Designing a minibinder against GpW protein from Alphaproteobacteria

Target sequence: MSISSIIQIGGEDVDINAPCDVVTALKKRLIAVASGSSELIIRMGGEEVTFSKANVTQLKSLIADYEGQCARANGKGRQGRSRRLRFI

Starting binder: SEKVIVRISKKYFSKFLRKLREKRKGRSSSITYHPDDENNTVTITLPLKDYEDMISALADVIMEDDVDIEELGLKIRIVDDS

Backbone model:
Amino acid sequence: MSISSIIQIGGEDVDINAPCDVVTALKKRLIAVASGSSELIIRMGGEEVTFSKANVTQLKSLIADYEGQCARANGKGRQGRSRRLRFI
Amino acid sequence: SEKVIVRISKKYFSKFLRKLREKRKGRSSSITYHPDDENNTVTITLPLKDYEDMISALADVIMEDDVDIEELGLKIRIVDDS
């Protein structure tokens, strides 16, 4: 049986295999934390991590990781417009 | 119509505005802003339709290194301005 890898980001369910959706959810929570709205709790694989203004650097690192994954997913799904290489 | 109001430190305003314009290629760029010299902040008003671009631009500001969250002075609210 295939099991989807769903994590919770601030109470929203997100598929960890959809890294661009993870980035979107994490960025929304980054802004909420930065504006002083609340703490963010992320649950993944039986672990729980809490983010606040005091430790936002760890959240930034997580976002950077998923931004990289999202960029690779987009690159794999898109080719350049031409098969030719540059004449340079 | 609904609008988003963003208050941010003057220190980061120019970077935020630049990031916002990069996100909004289609230009609904009637951005209004009002500096507050006493608090060293700028209040920016955007249409609600720009909310996602605003979030992305703010995130880009924060993700660029050395941003002190305390210095950012960020406040956000959504208002209905009929």

All structures and outcomes here are computed predictions, not laboratory measurements.

Mutant 1. With the starting binder as the template, the best design so far, what do I55Y, D65N and I69V do?

Prediction: The mutations are predicted to impair binding. Tyr55 keeps target Ile31 but loses Lys28, and Asn65 gives up a faint contact with target Lys60. The shorter Val69 reaches only target Ala34, whereas isoleucine also met Lys53 and Val56. Thinner packing may contribute, but no mutation can be singled out.

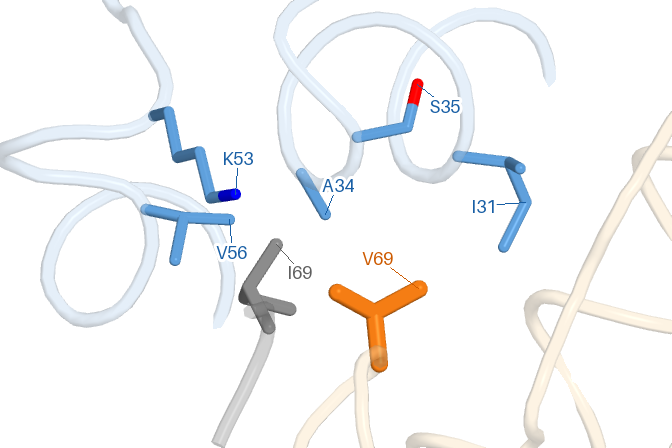
I69V near target Ala34, Lys53 and Val56, with the old side chain gray, the new one orange and target residues blue. Only one of the repeated predictions is pictured each time, with dashes for its possible hydrogen bonds; the text counts only contacts that most of the models share.

Mutant 2. How does the starting binder respond to M63E, L74E and I76L?

Prediction: Predicted affinity falls sharply, and the mutant cannot be placed reliably. Met63 lay against target Lys60, Ile63 and Ala64, and Leu74 against target Ala34 and Ser35, while Ile76 only grazed target Ile31. Putting carboxylates where nonpolar side chains packed is the likely cost.

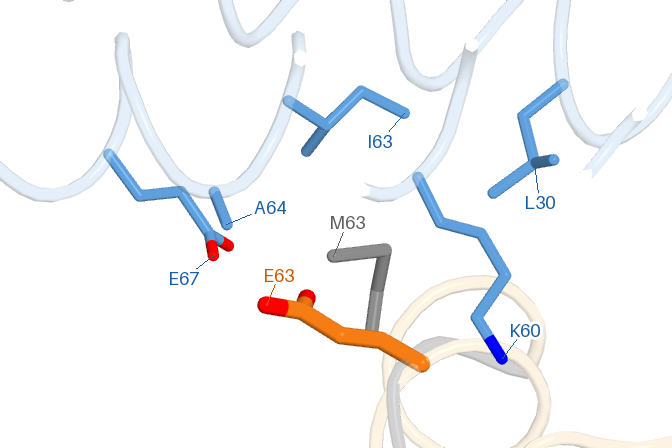
M63E overlaid on the template's pose, near target Lys60, Ile63 and Ala64.

Mutant 3. What follows from A59L, L74D and K75N?

Prediction: Predicted binding is greatly reduced, with no dependable pose. Leucine may crowd target Lys27, where Ala59 sat in the binder's second helix, and aspartate seems a poor substitute for Leu74 beside target Ala34. Lys75 had only brushed target Ser35.

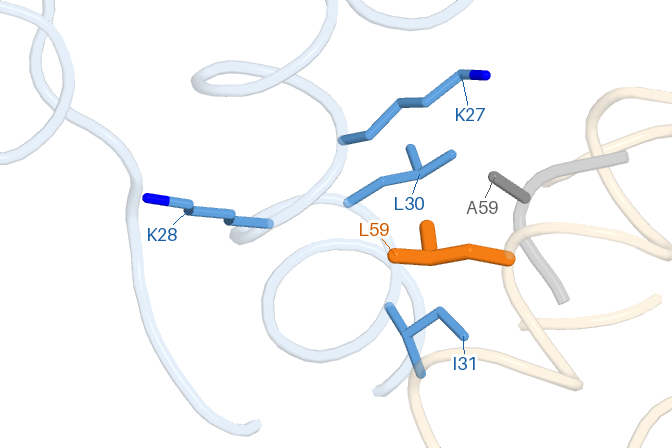
A59L near target Lys27 and Leu30.

Mutant 4. What about L58P, A59S and I69A?

Prediction: These are predicted to impair binding severely, leaving the pose uncertain. Proline probably distorts the helix where Leu58 met target Ile31. Serine adds polarity where Ala59 touched target Lys27, and alanine removes most of the side chain that spanned target Ala34, Lys53 and Val56.

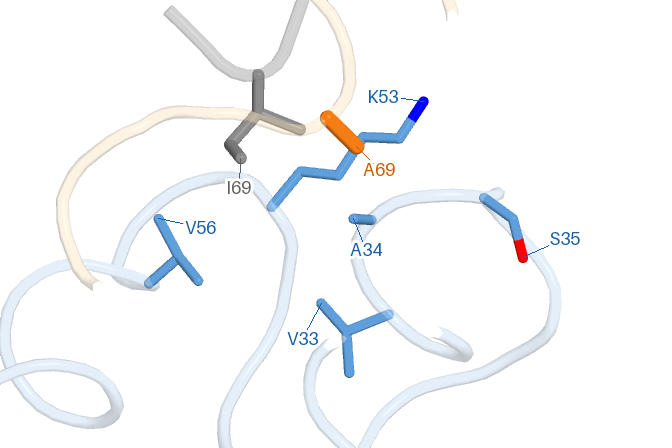
I69A overlaid on the template's pose, near target Ala34, Lys53 and Val56.

Mutant 5. How do I55Q, A59E and I62D fare?

Prediction: Predicted affinity drops steeply, and no convincing complex emerges. Ile55, Ala59 and Ile62 formed a nonpolar stripe against target Lys27, Lys28, Leu30, Ile31 and Lys60. Acids might seem suited to lysines, but lysine also has a hydrocarbon stem, and losing the packing there probably outweighs any attraction.

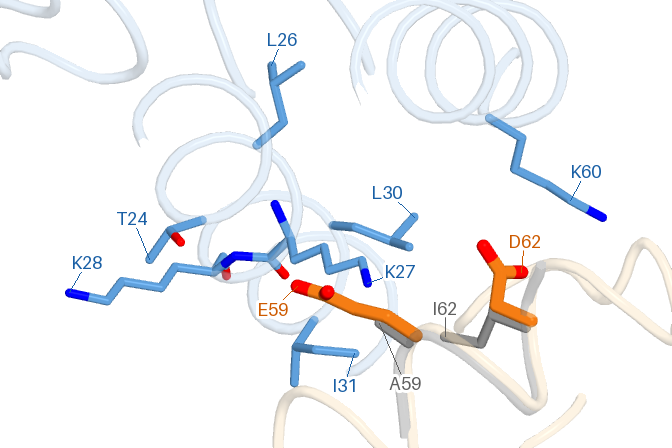
I62D and A59E overlaid on the template's pose, near target Lys27, Leu30 and Lys60.

Mutant 6. What is the effect of I55A, L58M and L74R?

Prediction: Predicted binding is reduced. Ala55 keeps target Lys28 but loses Ile31, which Met58 still covers as leucine did. Arg74 leaves target Ala34 and only skims Ser35. New contacts from binder Ala59 and Ile76 apparently do not compensate.

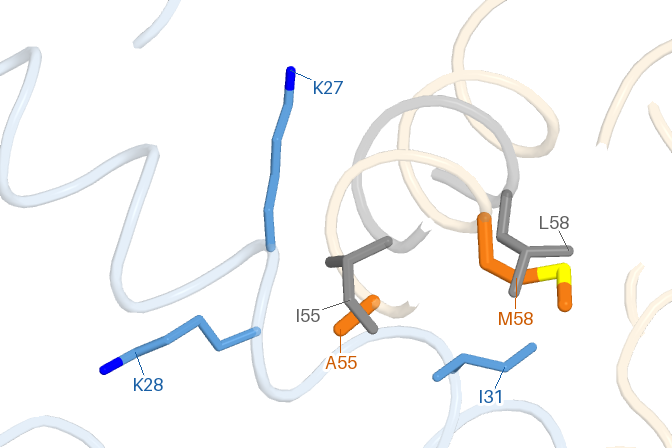
I55A and L58M near target Lys28 and Ile31.

Mutant 7. What happens with R7K, L48A and I69L?

Prediction: Predicted binding is essentially unchanged, so the starting binder remains the template. Binder positions 7 and 48 make no lasting target contact. Leu69, as large and nonpolar as isoleucine, meets the same target residues, Ala34, Lys53 and Val56.

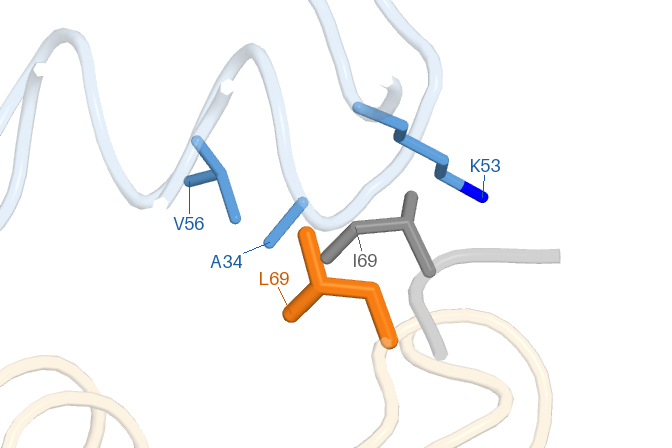
I69L near target Ala34, Lys53 and Val56.

Mutant 8. And with K25R, R27K and V61I?

Prediction: Predicted affinity holds about level, and the template stays. All are conservative swaps at binder positions that do not engage the target. Binder Ile69 slips off target Val56 at no evident cost.

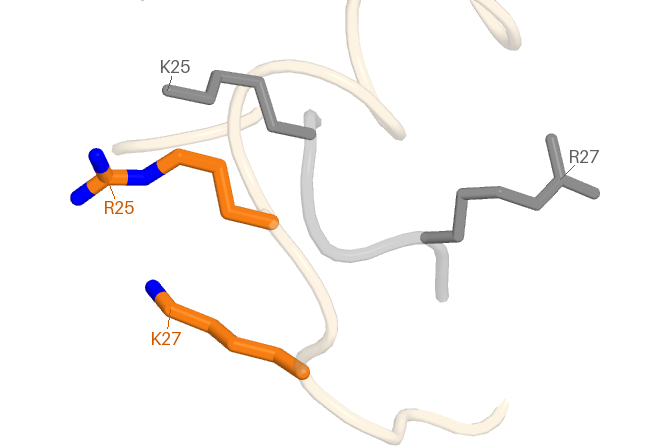
K25R and R27K, with no target residue near enough to draw.

Mutant 9. What do I55N, S56I and I69V do?

Prediction: They are predicted to improve binding greatly, and this mutant becomes the template. Ser56 made no lasting contact, but Ile56 rests against target Lys27 and Lys28. Binder Glu52 gains a salt bridge to target Lys28, and binder Ala59 reaches target Leu30. Asn55 touches the target more lightly than isoleucine did, and Val69 keeps only target Ala34, as in mutant 1. The new grip on the lysines is thus the likeliest benefit, though Ile56 is never tested alone.

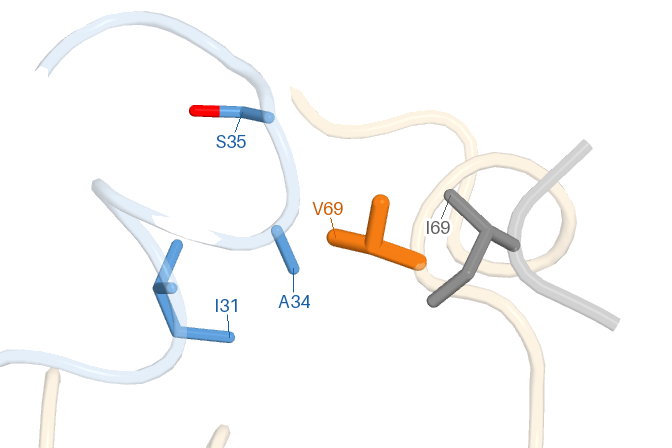
I69V near target Ile31, Ala34 and Ser35, with the old binder overlaid on the new pose.

Mutant 10. On this template, what follows from N55R, L58F and V69M?

Prediction: Predicted affinity falls a long way. Arg55 hydrogen-bonds to the backbone of target Lys28 but brings positive charge close to target Arg29. Phe58 keeps target Ile31, and Met69 adds target Ser35. Meanwhile, the template's salt bridges from binder Asp66 to target Lys60 and from binder Glu70 to target Lys53 disappear. Repulsion and lost pairing plausibly outweigh the gains.

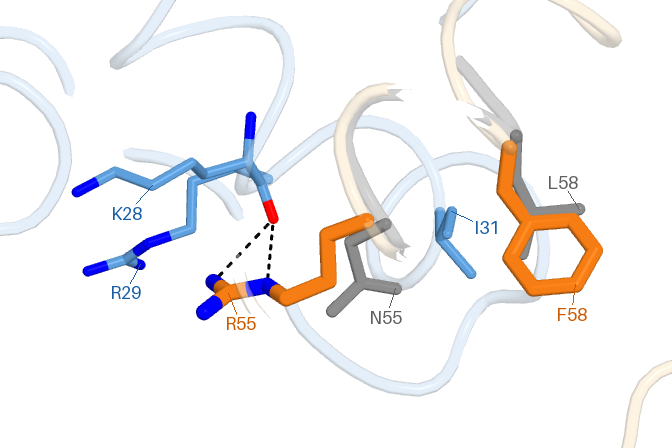
N55R and L58F near target Lys28, Arg29 and Ile31.

Mutant 11. How do I62M, D66A and E70F fare?

Prediction: Predicted binding is reduced. Met62 keeps isoleucine's contacts with target Leu30, Ile31 and Lys60 and adds Ala34. However, Ala66 and Phe70 cannot form the salt bridges to target Lys60 and Lys53, which suggests that the loop's acids are useful.

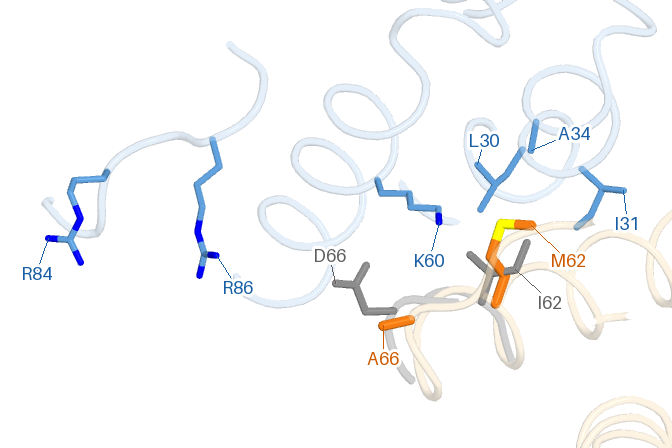
I62M and D66A near target Leu30, Ile31, Ala34 and Lys60.

Mutant 12. What about R7K, N55I and V67I?

Prediction: Predicted binding shows little change, and the template is kept. Lys7 stays out of contact. Ile67 preserves valine's hydrogen bond to target Lys60, which uses the binder's backbone. Ile55 settles against target Lys28 without clear benefit, so Asn55 probably did not drive the gain in mutant 9.

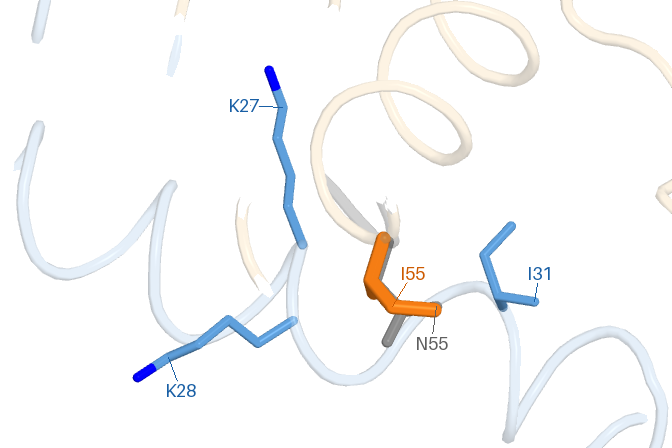
N55I near target Lys27, Lys28 and Ile31.

Mutant 13. What is the effect of E52N, N55H and L58M?

Prediction: The set is predicted to impair binding heavily. Neutral Asn52 loses the salt bridge to target Lys28. His55 lies against target Lys28 and Ile31, and Met58 keeps Ile31, but the pose moves and binder Ile56 leaves both its lysines. The acid at position 52 may help anchor this end of the helix.

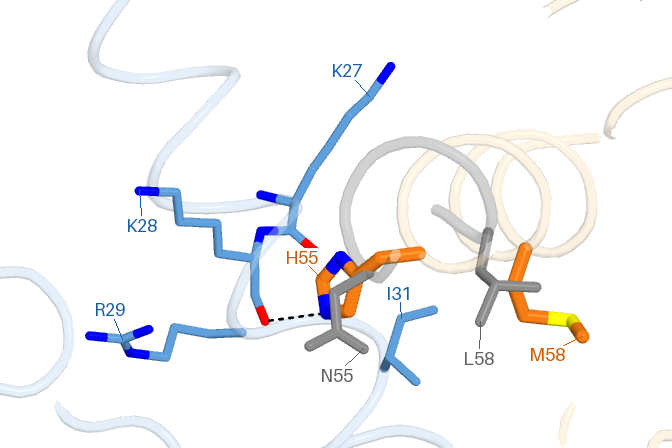
N55H and L58M near target Lys28 and Ile31.

Mutant 14. What happens with N55Q, M63E and D66E?

Prediction: Predicted affinity falls markedly. Glu63 pairs with target Lys27, but it nears the like-charged target Glu67 and abandons methionine's packing against target Leu30, Lys60, Ile63 and Ala64. Glu66, though still acidic, loses the bridge to target Lys60. Gln55 gains a hydrogen bond to the backbone of target Lys28. The new polar bonds seem a poor trade for these losses.

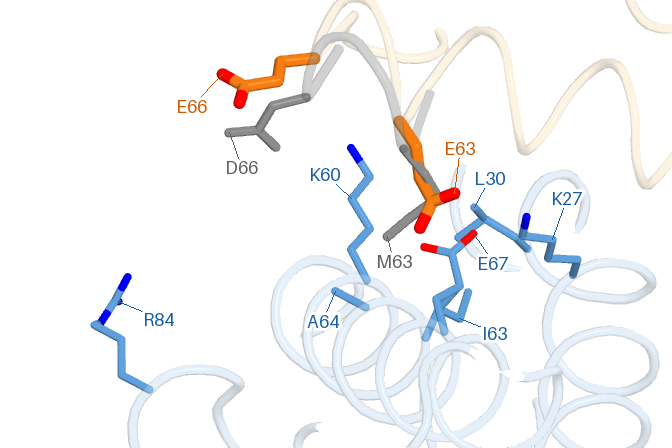
M63E and D66E near target Lys27, Lys60, Ile63 and Glu67.

Mutant 15. What do A59M, D60S and M63A do?

Prediction: Predicted binding is much reduced, and the binder's placement becomes unreliable. Methionine may not fit where Ala59 met target Lys27 and Leu30. Ser60 cannot keep aspartate's salt bridge to target Lys27, and Ala63 is probably too short to cover methionine's patch.

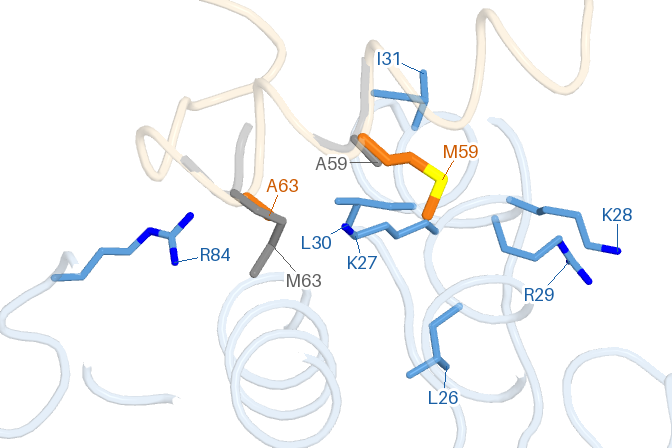
M63A and A59M overlaid on the template's pose, near target Lys27 and Leu30.

Mutant 16. How do S29G, D37E and E52D fare?

Prediction: Predicted affinity rises, making this the template. Asp52 keeps glutamate's packing and salt bridge with target Lys28 using a shorter side chain. Binder loop positions 29 and 37 remain out of contact, and binder Ile62 loses target Leu30. The contacts do not explain the gain.

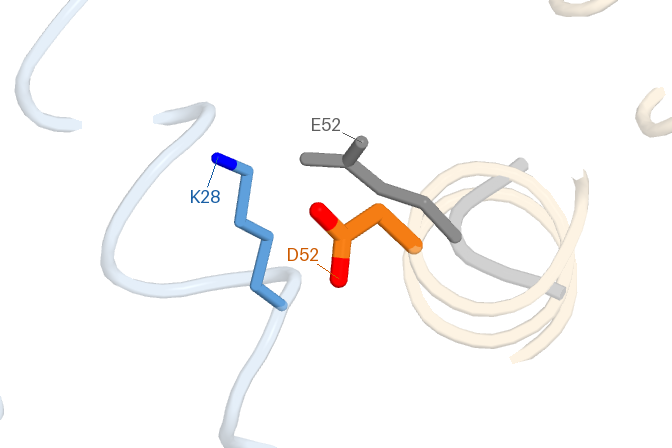
E52D beside target Lys28.

Mutant 17. On this template, what follows from A59L, I62S and L74M?

Prediction: Predicted affinity drops sharply, with no trustworthy pose. Ile62 and Leu74 both rested on target Ile31. Methionine stays nonpolar, but small, polar serine probably leaves that surface less covered. Leu59 may again crowd target Lys27 and Leu30.

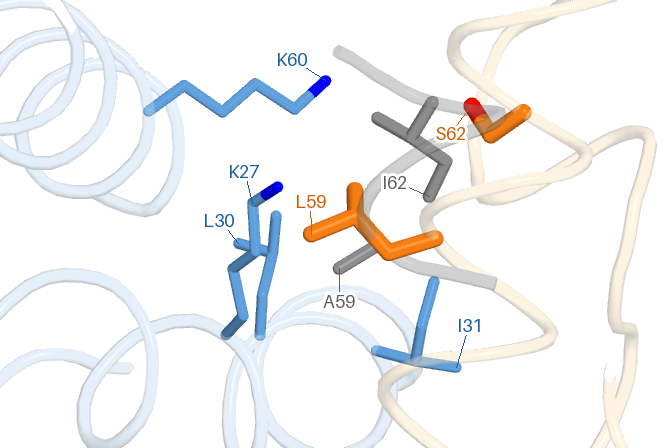
A59L and I62S near target Lys27, Leu30 and Ile31.

Mutant 18. What about D68L, E70K and I76S?

Prediction: Predicted binding is strongly reduced. Lys70 reverses the charge that paired with target Lys53, and that salt bridge vanishes. Leu68 and Ser76 lose only light contacts with target Lys60 and Ile31, respectively. The charge reversal is a plausible cause, though removing Ile76 could also loosen the binder's fold.

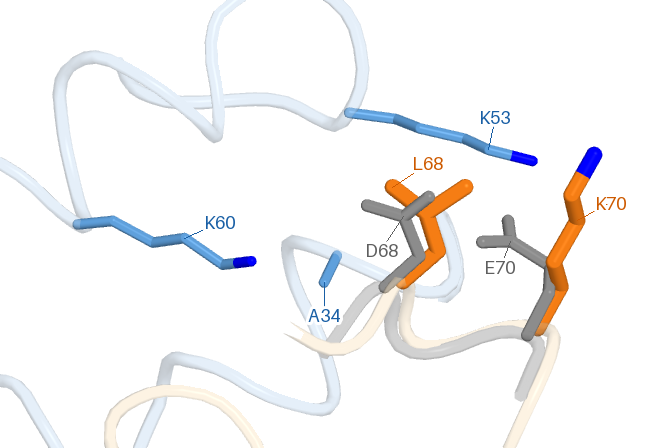
E70K and D68L near target Lys53 and Lys60.

The best design is mutant 16, which carries S29G, D37E, E52D, I55N, S56I and I69V. It has a confidently modelled interface and much higher predicted affinity than the starting binder.

Final binder: SEKVIVRISKKYFSKFLRKLREKRKGRSGSITYHPDEENNTVTITLPLKDYDDMNIALADVIMEDDVDVEELGLKIRIVDDS

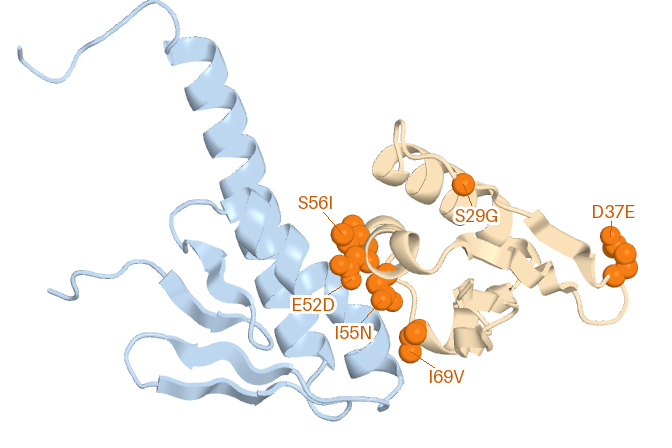
The final complex, with the target pale blue, the binder pale orange and the changed side chains as orange spheres.

What does this target want from a binder? The predictions favor a nonpolar helix face flanked by acids, although mutations came in groups, so each position's role is inferred. Binder Ile56 covers target Lys27 and Lys28, and the small Ala59 fits against target Lys27 and Leu30. Binder Leu58, Ile62 and Leu74 gather around target Ile31, while binder Met63 spans target Leu30, Lys60, Ile63 and Ala64. Position 69 accepts valine, leucine or isoleucine beside target Ala34, and position 55 accepts asparagine or isoleucine.

Binder Asp52, Asp60 and Glu70 pair with target Lys28, Lys27 and Lys53, respectively, and the backbone of binder Val67 hydrogen-bonds to target Lys60. The predictions disfavor removing those acids, putting polar or charged residues at positions 62, 63 or 74, replacing Ala59, placing proline in the helix, or bringing positive charge near target Arg29 or Lys53.